Engineer: What surface does this minibinder cover on the DUF971 domain-containing protein from Dadabacteria bacterium?

The target sequence is MSVDIIKFELLNKNVLSILWSDSHLSYILTKDLRNSCPCATCRTAKKGFKKSLPILPSESYNIINSERVGKYALQFKWEDGHRTGIFSYVLLKKLCTCIECQN

The starting binder is NNGSSNLSRREVERKLRRLHRLAKEGRNDDILRAARKLRRQARRAGSAQYRPIINILDAMIDMLEEEKARRAAAAQ

Modelled complex:
């Protein structure tokens, strides 16, 4: 609520950057983003493959569109057609690769 | 760390963010050169902890190379 996304963009097919209103700049690997998709279909697939997830096709990791959902989440459309995951700001911060966010 | 050969992960992250912000301001070949140098330093550190940072540096370098190529094509 107190922190919002100022700007987000893909640096390339592998990395999403997010500039937050508190000036923090997050980087998220798109593979980690897709593997953390919270939609029911993705959660069900993870339960079936918890120990060793299958290697997904490259299309599954390529974002082709992204949109804000209110002031609390982002939604992505992936090249394989998947688009049902809504990634809350809390989840996005959990996926940030920086030392400060991981500690 | 003694100088530039053994940067901590925090220092690498700070330099990466600074380069990214400068790149958005239109800094060109100097930023690309600096990003490549930082990537070499992270690779030489040889630790698994740098792997995500190297992936991020790869992405930033790709972005800068694509931007350079677009400007070269537009100058035709």
């Amino acid at each position: 609520m107190s922190v919002d996304i100022i700007k987000f963009e893909l640096l390339n097919k592998n990395v999403l950057s997010i500039l937050w209103s508190d000036s923090h700049l997050s980087y998220i690997l798109t593979k980690d983003l897709r593997n953390s998709c919270p939609c029911a279909t993705c959660r069900t697939a993870k339960k079936g493959f918890k120990k060793s997830l299958p290697i997904l096709p490259s299309e599954s990791y390529n974002i082709i569109n992204s949109e804000r959902v209110g002031k609390y989440a982002l939604q992505f459309k992936w090249e394989d057609g998947h688009r049902t995951g809504i990634f809350s700001y809390v989840l996005l911060k959990k996926l940030c690769t920086c030392i400060e966010c991981q500690n | 760390n003694n100088g530039s050969s053994n940067l901590s992960r925090r220092e690498v992250e700070r330099k990466l963010r600074r380069l990214h912000r400068l790149a958005k301001e239109g800094r060109n070949d100097d930023i690309l050169r600096a990003a490549r140098k930082l990537r070499r330093q992270a690779r030489r550190a040889g630790s698994a902890q740098y792997r995500p940072i190297i992936n991020i540096l790869d992405a930033m370098i790709d972005m800068l190379e694509e931007e350079k190529a677009r400007r070269a094509a537009a100058a035709q």

Analyst: It covers a patch of strands bearing L11, V15, L25 and Y27, edged by polar E9 and N12, and the stretch from T97 to I99. The binder's helices 1 and 3 lie across it, with L16, H20 and I56 gathered around target Y27. All structures and effects on binding here are computed by a model, not measured.

Engineer: What does R9A do to that first parent sequence?

Analyst: It brings a large predicted loss. Binder R9, in helix 1, hydrogen-bonds to the backbone of target T97 and rests against I99. Alanine cannot make that side-chain bond, which may matter here, but the variant has no reliable pose to inspect. The parent stays.

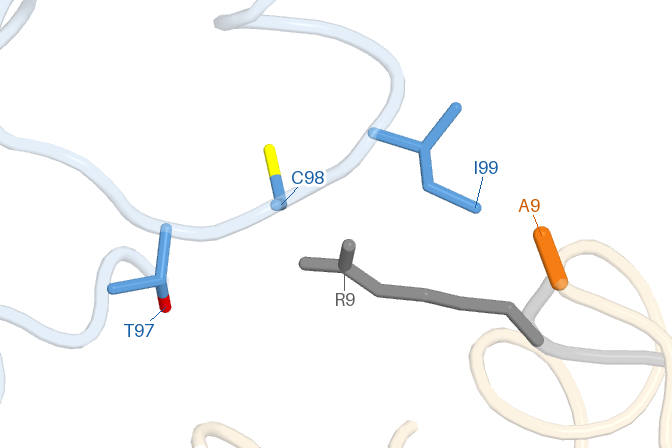
R9A laid onto the earlier pose, with the old side chain gray, the new one orange, and target T97, C98 and I99 blue. Each close-up shows one of several predicted models, with close polar atoms joined by dashes; a bond that most other predictions lack is treated as absent in the text.

Engineer: What about Q49K?

Analyst: It is predicted to bind better and becomes the parent sequence. The mutation adds a positive charge to helix 3, but neither residue touches the target consistently, so contacts don't explain the gain.

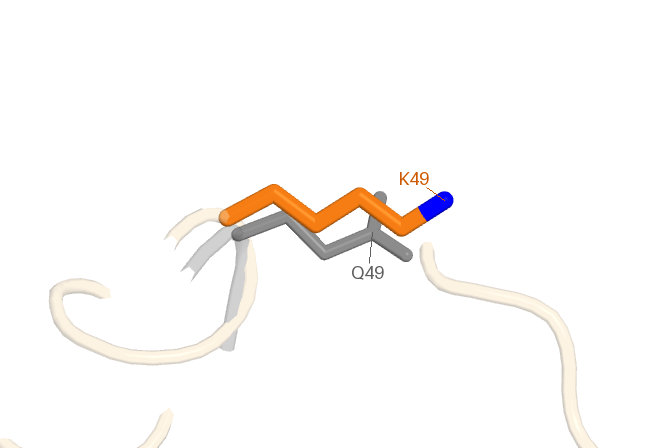
Q49K, with no target residue close enough to draw.

Engineer: And E13R, S47A and P52G together?

Analyst: That variant comes out far behind in the prediction and is dropped. In the parent, E13 in helix 1 touches target C98 and I99 and bonds to the I99 backbone, while P52 in helix 3 meets target T97. Loop residue S47 has no lasting contact. The variant cannot be placed reliably, and no single mutation can be blamed.

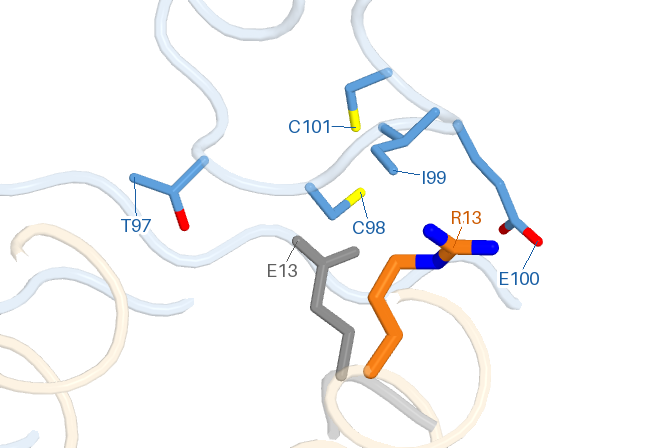
E13R with target T97, C98, I99, E100 and C101.

Engineer: How do L16M, P52G and E66I fare?

Analyst: Predicted binding is about the same, so the parent stays. Methionine keeps leucine's hydrophobic contact with target Y27, glycine only grazes target T97, and position 66 in helix 3 stays off the interface. The pose shifts: binder H20 bonds to target E9, Y50 meets target I99, and I56 meets target I28. Binder R9 and E13 lose their bonds to the target backbone, and E13 leaves C98, so the changes may cancel.

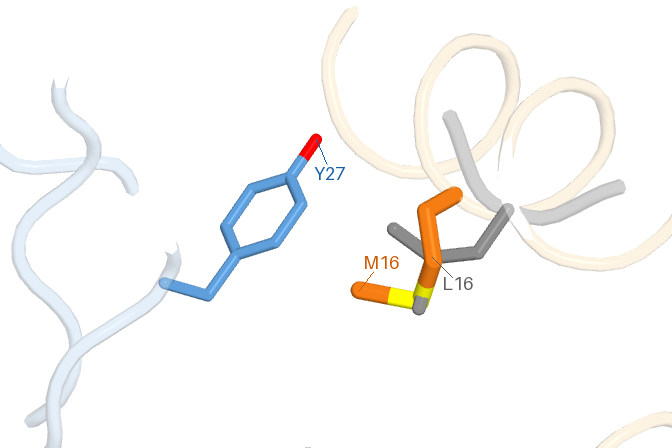
L16M beside target Y27.

Engineer: What happens with R9A, L64A and K68R?

Analyst: They give a predicted gain, and all are carried forward. Binder A9 still touches target I99, without the bond to T97. In a shifted pose, binder V12 reaches I99, the L16 backbone bonds to target Y27, and R17 bonds to the backbone of target S23, while E13 lets go of C98 and I99. Positions 64 and 68 in helix 3 have no regular target contact before or after. Since R9A alone fared badly, they may act indirectly on how the binder sits.

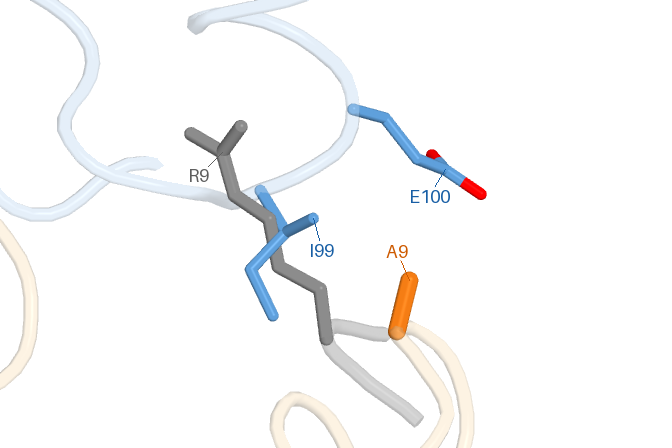
R9A with target I99 and E100, the old binder laid onto the new pose.

Engineer: What does A59G do?

Analyst: It is predicted to destabilize the complex greatly and is not kept. Binder A59, in helix 3, brushes target N12, N14, V15 and L29, whereas glycine brushes only the asparagines. Binder N55 picks up target L29, and A23 loses target L11. The alanine methyl may fill a small hydrophobic space, and glycine may also loosen the helix.

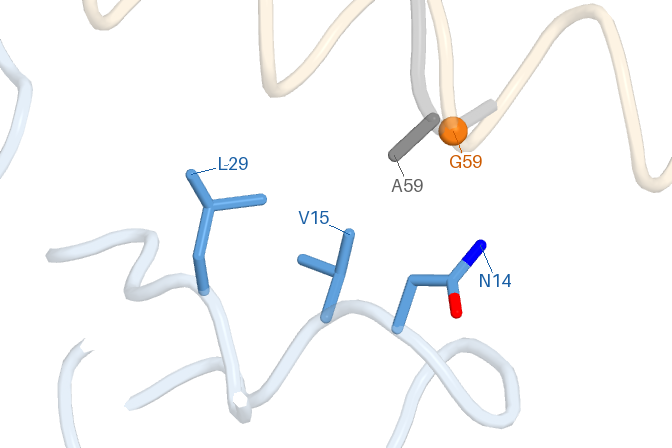
A59G with target N14, V15 and L29.

Engineer: And the combination of E13R, L16M and P52G?

Analyst: It is expected to enhance affinity and becomes the parent sequence. Binder E13 by now only skims target S23 and L25, whereas R13 forms a salt bridge with target E100. M16 stays against target Y27 without the backbone bond, and G52 trades proline's contacts with target T97 and Q102 for a light touch on T97. The new charge pair is a plausible cause, though nothing isolates it. E13R may be tolerated here because E13 has already released C98 and I99.

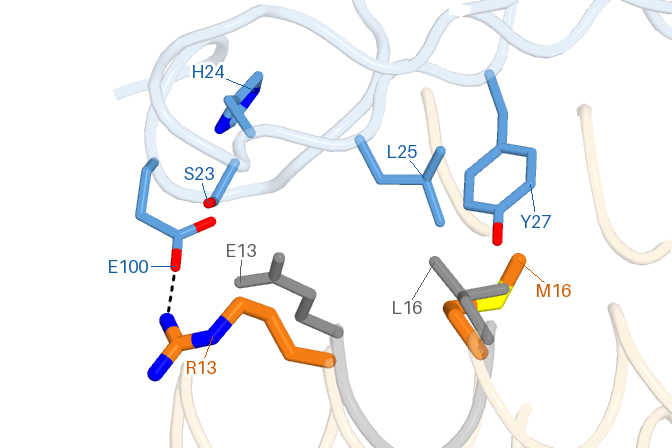
L16M and E13R with target S23, H24, L25, Y27 and E100.

Engineer: How about N6H, A42F and A59G?

Analyst: The predicted loss is large, so the parent stands. Loop position 6 remains unengaged, F42 in helix 2 reaches target I99, and the G59 backbone bonds to target N14. Meanwhile binder A9 loses target I99 and I53 loses target C98. A59G is a likely contributor, given its effect alone.

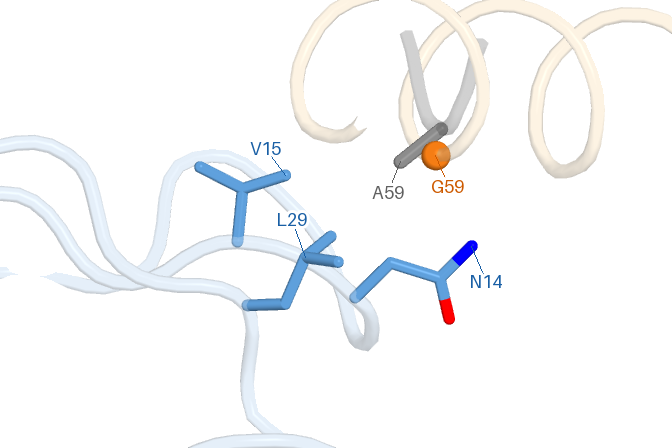
A59G near target N14, V15 and L29.

Engineer: What does L19V change?

Analyst: Predicted affinity hardly moves, and leucine stays. Neither side chain at this helix 1 position holds a target contact. Binder K24 settles against target E9 and M60 against target V15, without evident benefit.

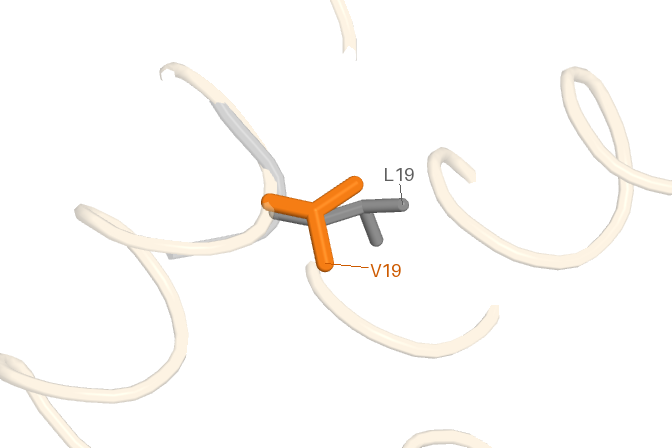
L19V, with no target residue near enough to show.

Engineer: And E25L?

Analyst: It comes out level in the prediction and is not adopted. This helix 1 position engages the target with neither residue, which may be why losing the charge matters little.

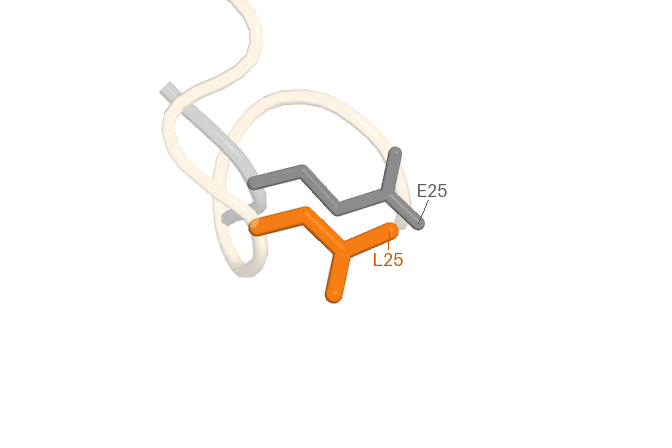
E25L, with no target residue within drawing range.

Engineer: What about L38Y, S47A and A59G?

Analyst: That variant is predicted to bind far worse and is set aside. Positions 38, in helix 2, and 47 stay off the interface. G59 again bonds through its backbone to target N14, but binder A9, H20 and I53 lose their packing against target E100, Y27 and C98, respectively. Glycine is again the likely suspect.

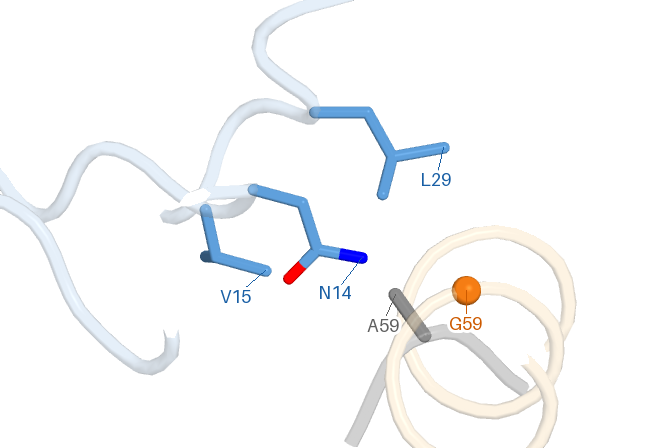
A59G alongside target N14, V15 and L29.

Engineer: How does D29E do?

Analyst: Affinity is expected to stay about the same, and D29 remains. The mutation lengthens an acidic side chain in helix 2 that finds no steady target partner either way.

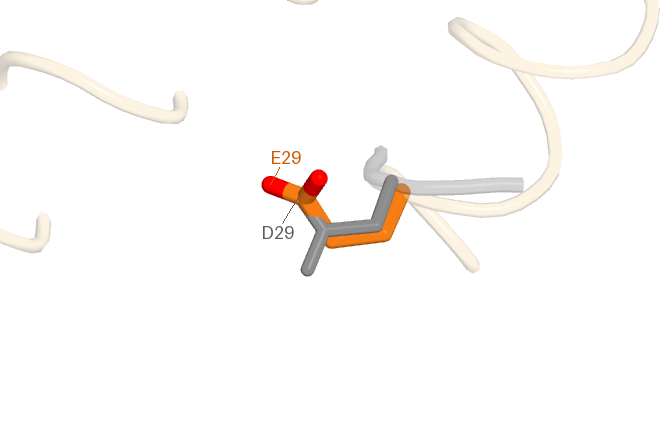
D29E, with no target residue close enough to appear.

Engineer: And D62E?

Analyst: There is no clear predicted gain or loss, so the parent is retained. Binder D62, in helix 3, bonds to target N12 in the starting design, but in this background neither acid keeps a contact. Binder K24 gains packing against target E9.

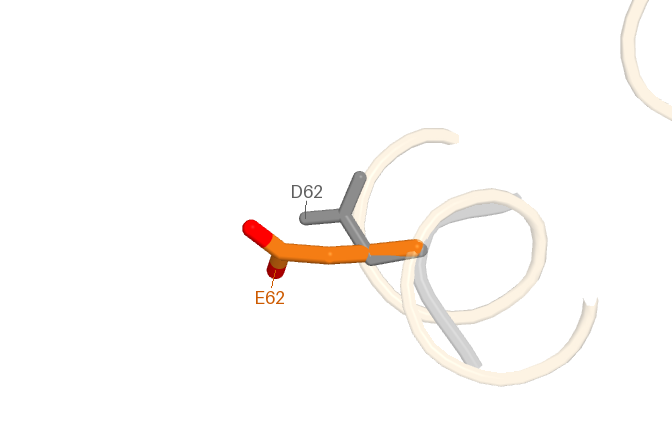
D62E, without any target residue near enough to draw.

Engineer: What comes of A23T?

Analyst: It is predicted to bind about as well as the parent and is not carried forward. Threonine reaches from helix 1 to target L11, which alanine does not steadily touch in this parent. An added contact need not improve the prediction.

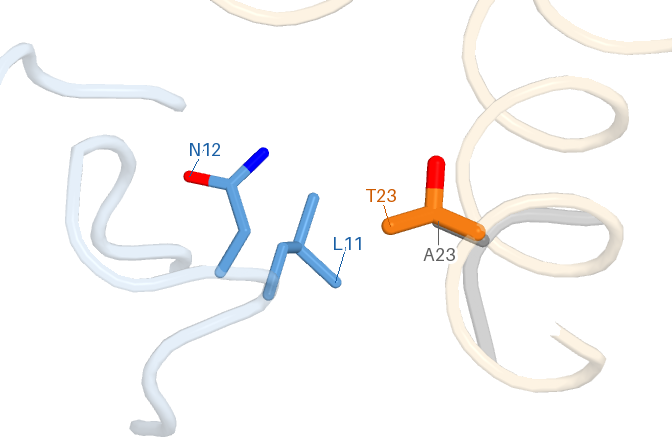
A23T with target L11 and N12.

Engineer: What about S8N?

Analyst: The predicted stability of the complex is essentially unchanged, and serine stays. Both small polar residues merely graze target I99 from a loop.

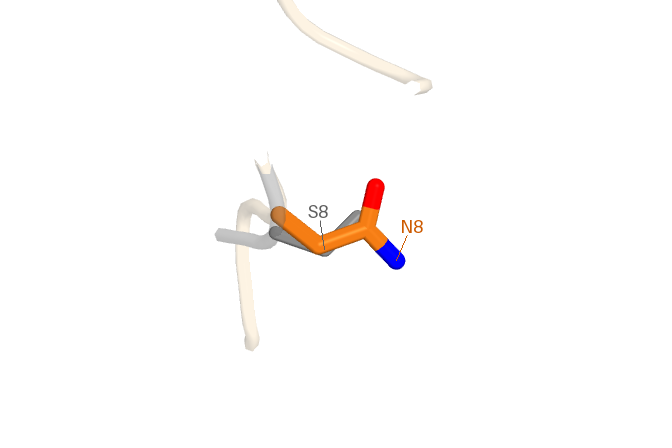
S8N, with no target residue close enough to show.

Engineer: And the reversal, K49Q?

Analyst: The prediction is roughly a tie, so lysine remains. Binder K49 now lies against target Q102, and glutamine touches both Q102 and I99. Lysine's earlier advantage seems to depend on the surrounding sequence.

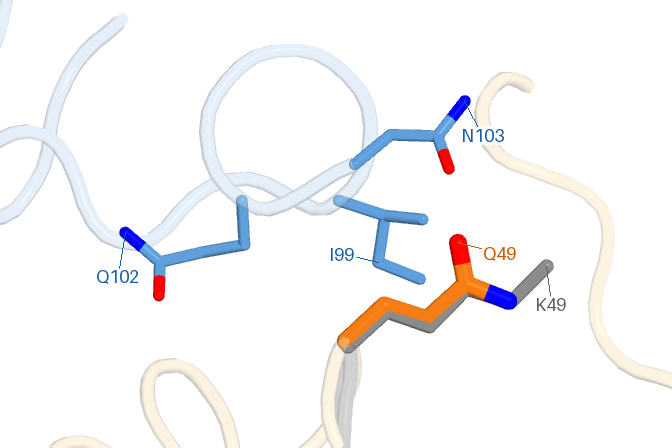
K49Q with target I99, Q102 and N103.

Engineer: How do L38Y, I53S and A59G fare?

Analyst: They are expected to reduce affinity and are not kept. Binder I53, in helix 3, sits against target T97 and C98, while the smaller, polar serine only skims T97 and I99. Y38 stays unengaged, the G59 backbone bonds to target N14, and binder A9 loses I99. The loss is milder than in the other A59G variants, which the contacts don't explain, so I53S cannot be assigned its own cost.

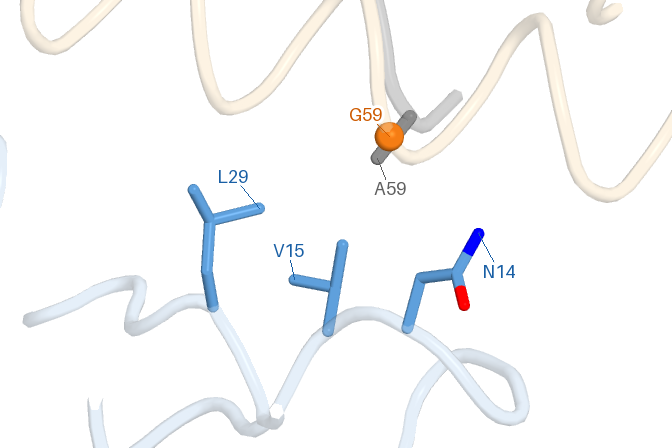
A59G beside target N14, V15 and L29.

Engineer: What happens with H20Q, K24A and M60R?

Analyst: They are predicted to destabilize the complex severely, and the parent stays. Binder H20 hydrogen-bonds to target E9 and Y27 and nestles against L11, L25 and Y27. Binder K24, also in helix 1, forms a salt bridge with E9, though near the like charge of target K7. M60, in helix 3, brushes target N12. Losing the ring and salt bridge, or adding a bulky charge, could be responsible, but there is no trustworthy pose and the effects cannot be separated.

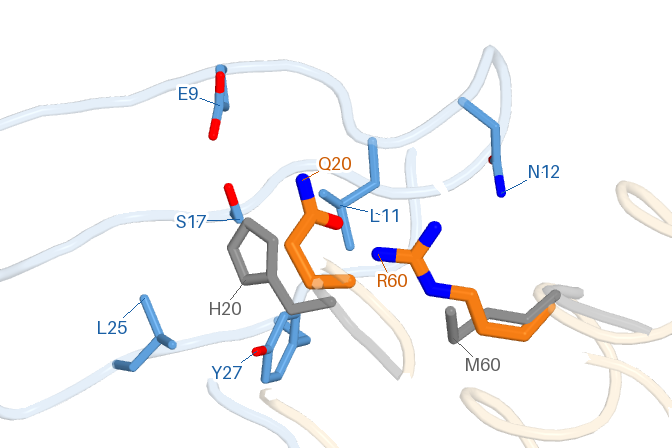
H20Q and M60R laid onto the earlier pose, with target E9, L11, N12, S17, L25 and Y27.

Engineer: Which design is best overall?

Analyst: The one carrying R9A, E13R, L16M, Q49K, P52G, L64A and K68R. It is predicted to bind far better than the start, with a confidently modelled interface.

Its sequence is NNGSSNLSAREVRRKMRRLHRLAKEGRNDDILRAARKLRRQARRAGSAKYRGIINILDAMIDMAEEERARRAAAAQ

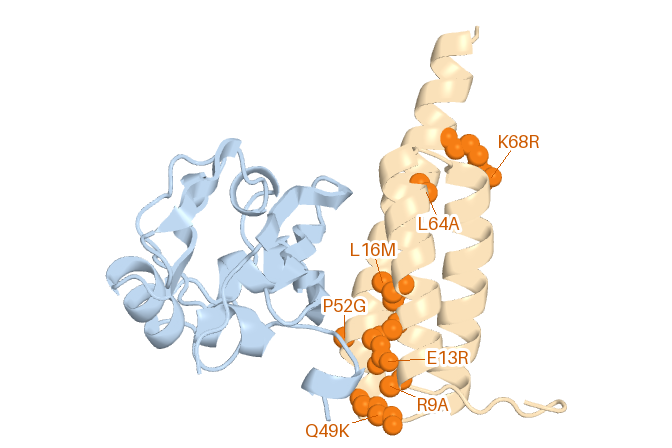
The final complex, with the target pale blue, the binder pale orange, and side chains that differ from the start as orange spheres.

Engineer: So what does this target want from a binder?

Analyst: The predictions favor a hydrophobic center with complementary charges at its edges. Binder I56 spans target V15, Y27, I28, L29 and T97, leucine or methionine at 16 covers Y27, and H20 combines ring packing with hydrogen bonds. Binder A9, V12 and Y50 surround target I99, I53 covers target T97 and C98, and M63 lies against target N12 and K13. At the edges, binder R13 and K24 pair with target E100 and E9, and either lysine or glutamine at 49 suits target Q102. Many of these roles are inferred from contacts rather than isolated mutations.

The predictions most clearly favor keeping alanine over glycine at 59, however light its contacts look. They also argue against replacing H20, K24 and M60 together, and against judging mutations at 9 and 13 apart from the sequence around them.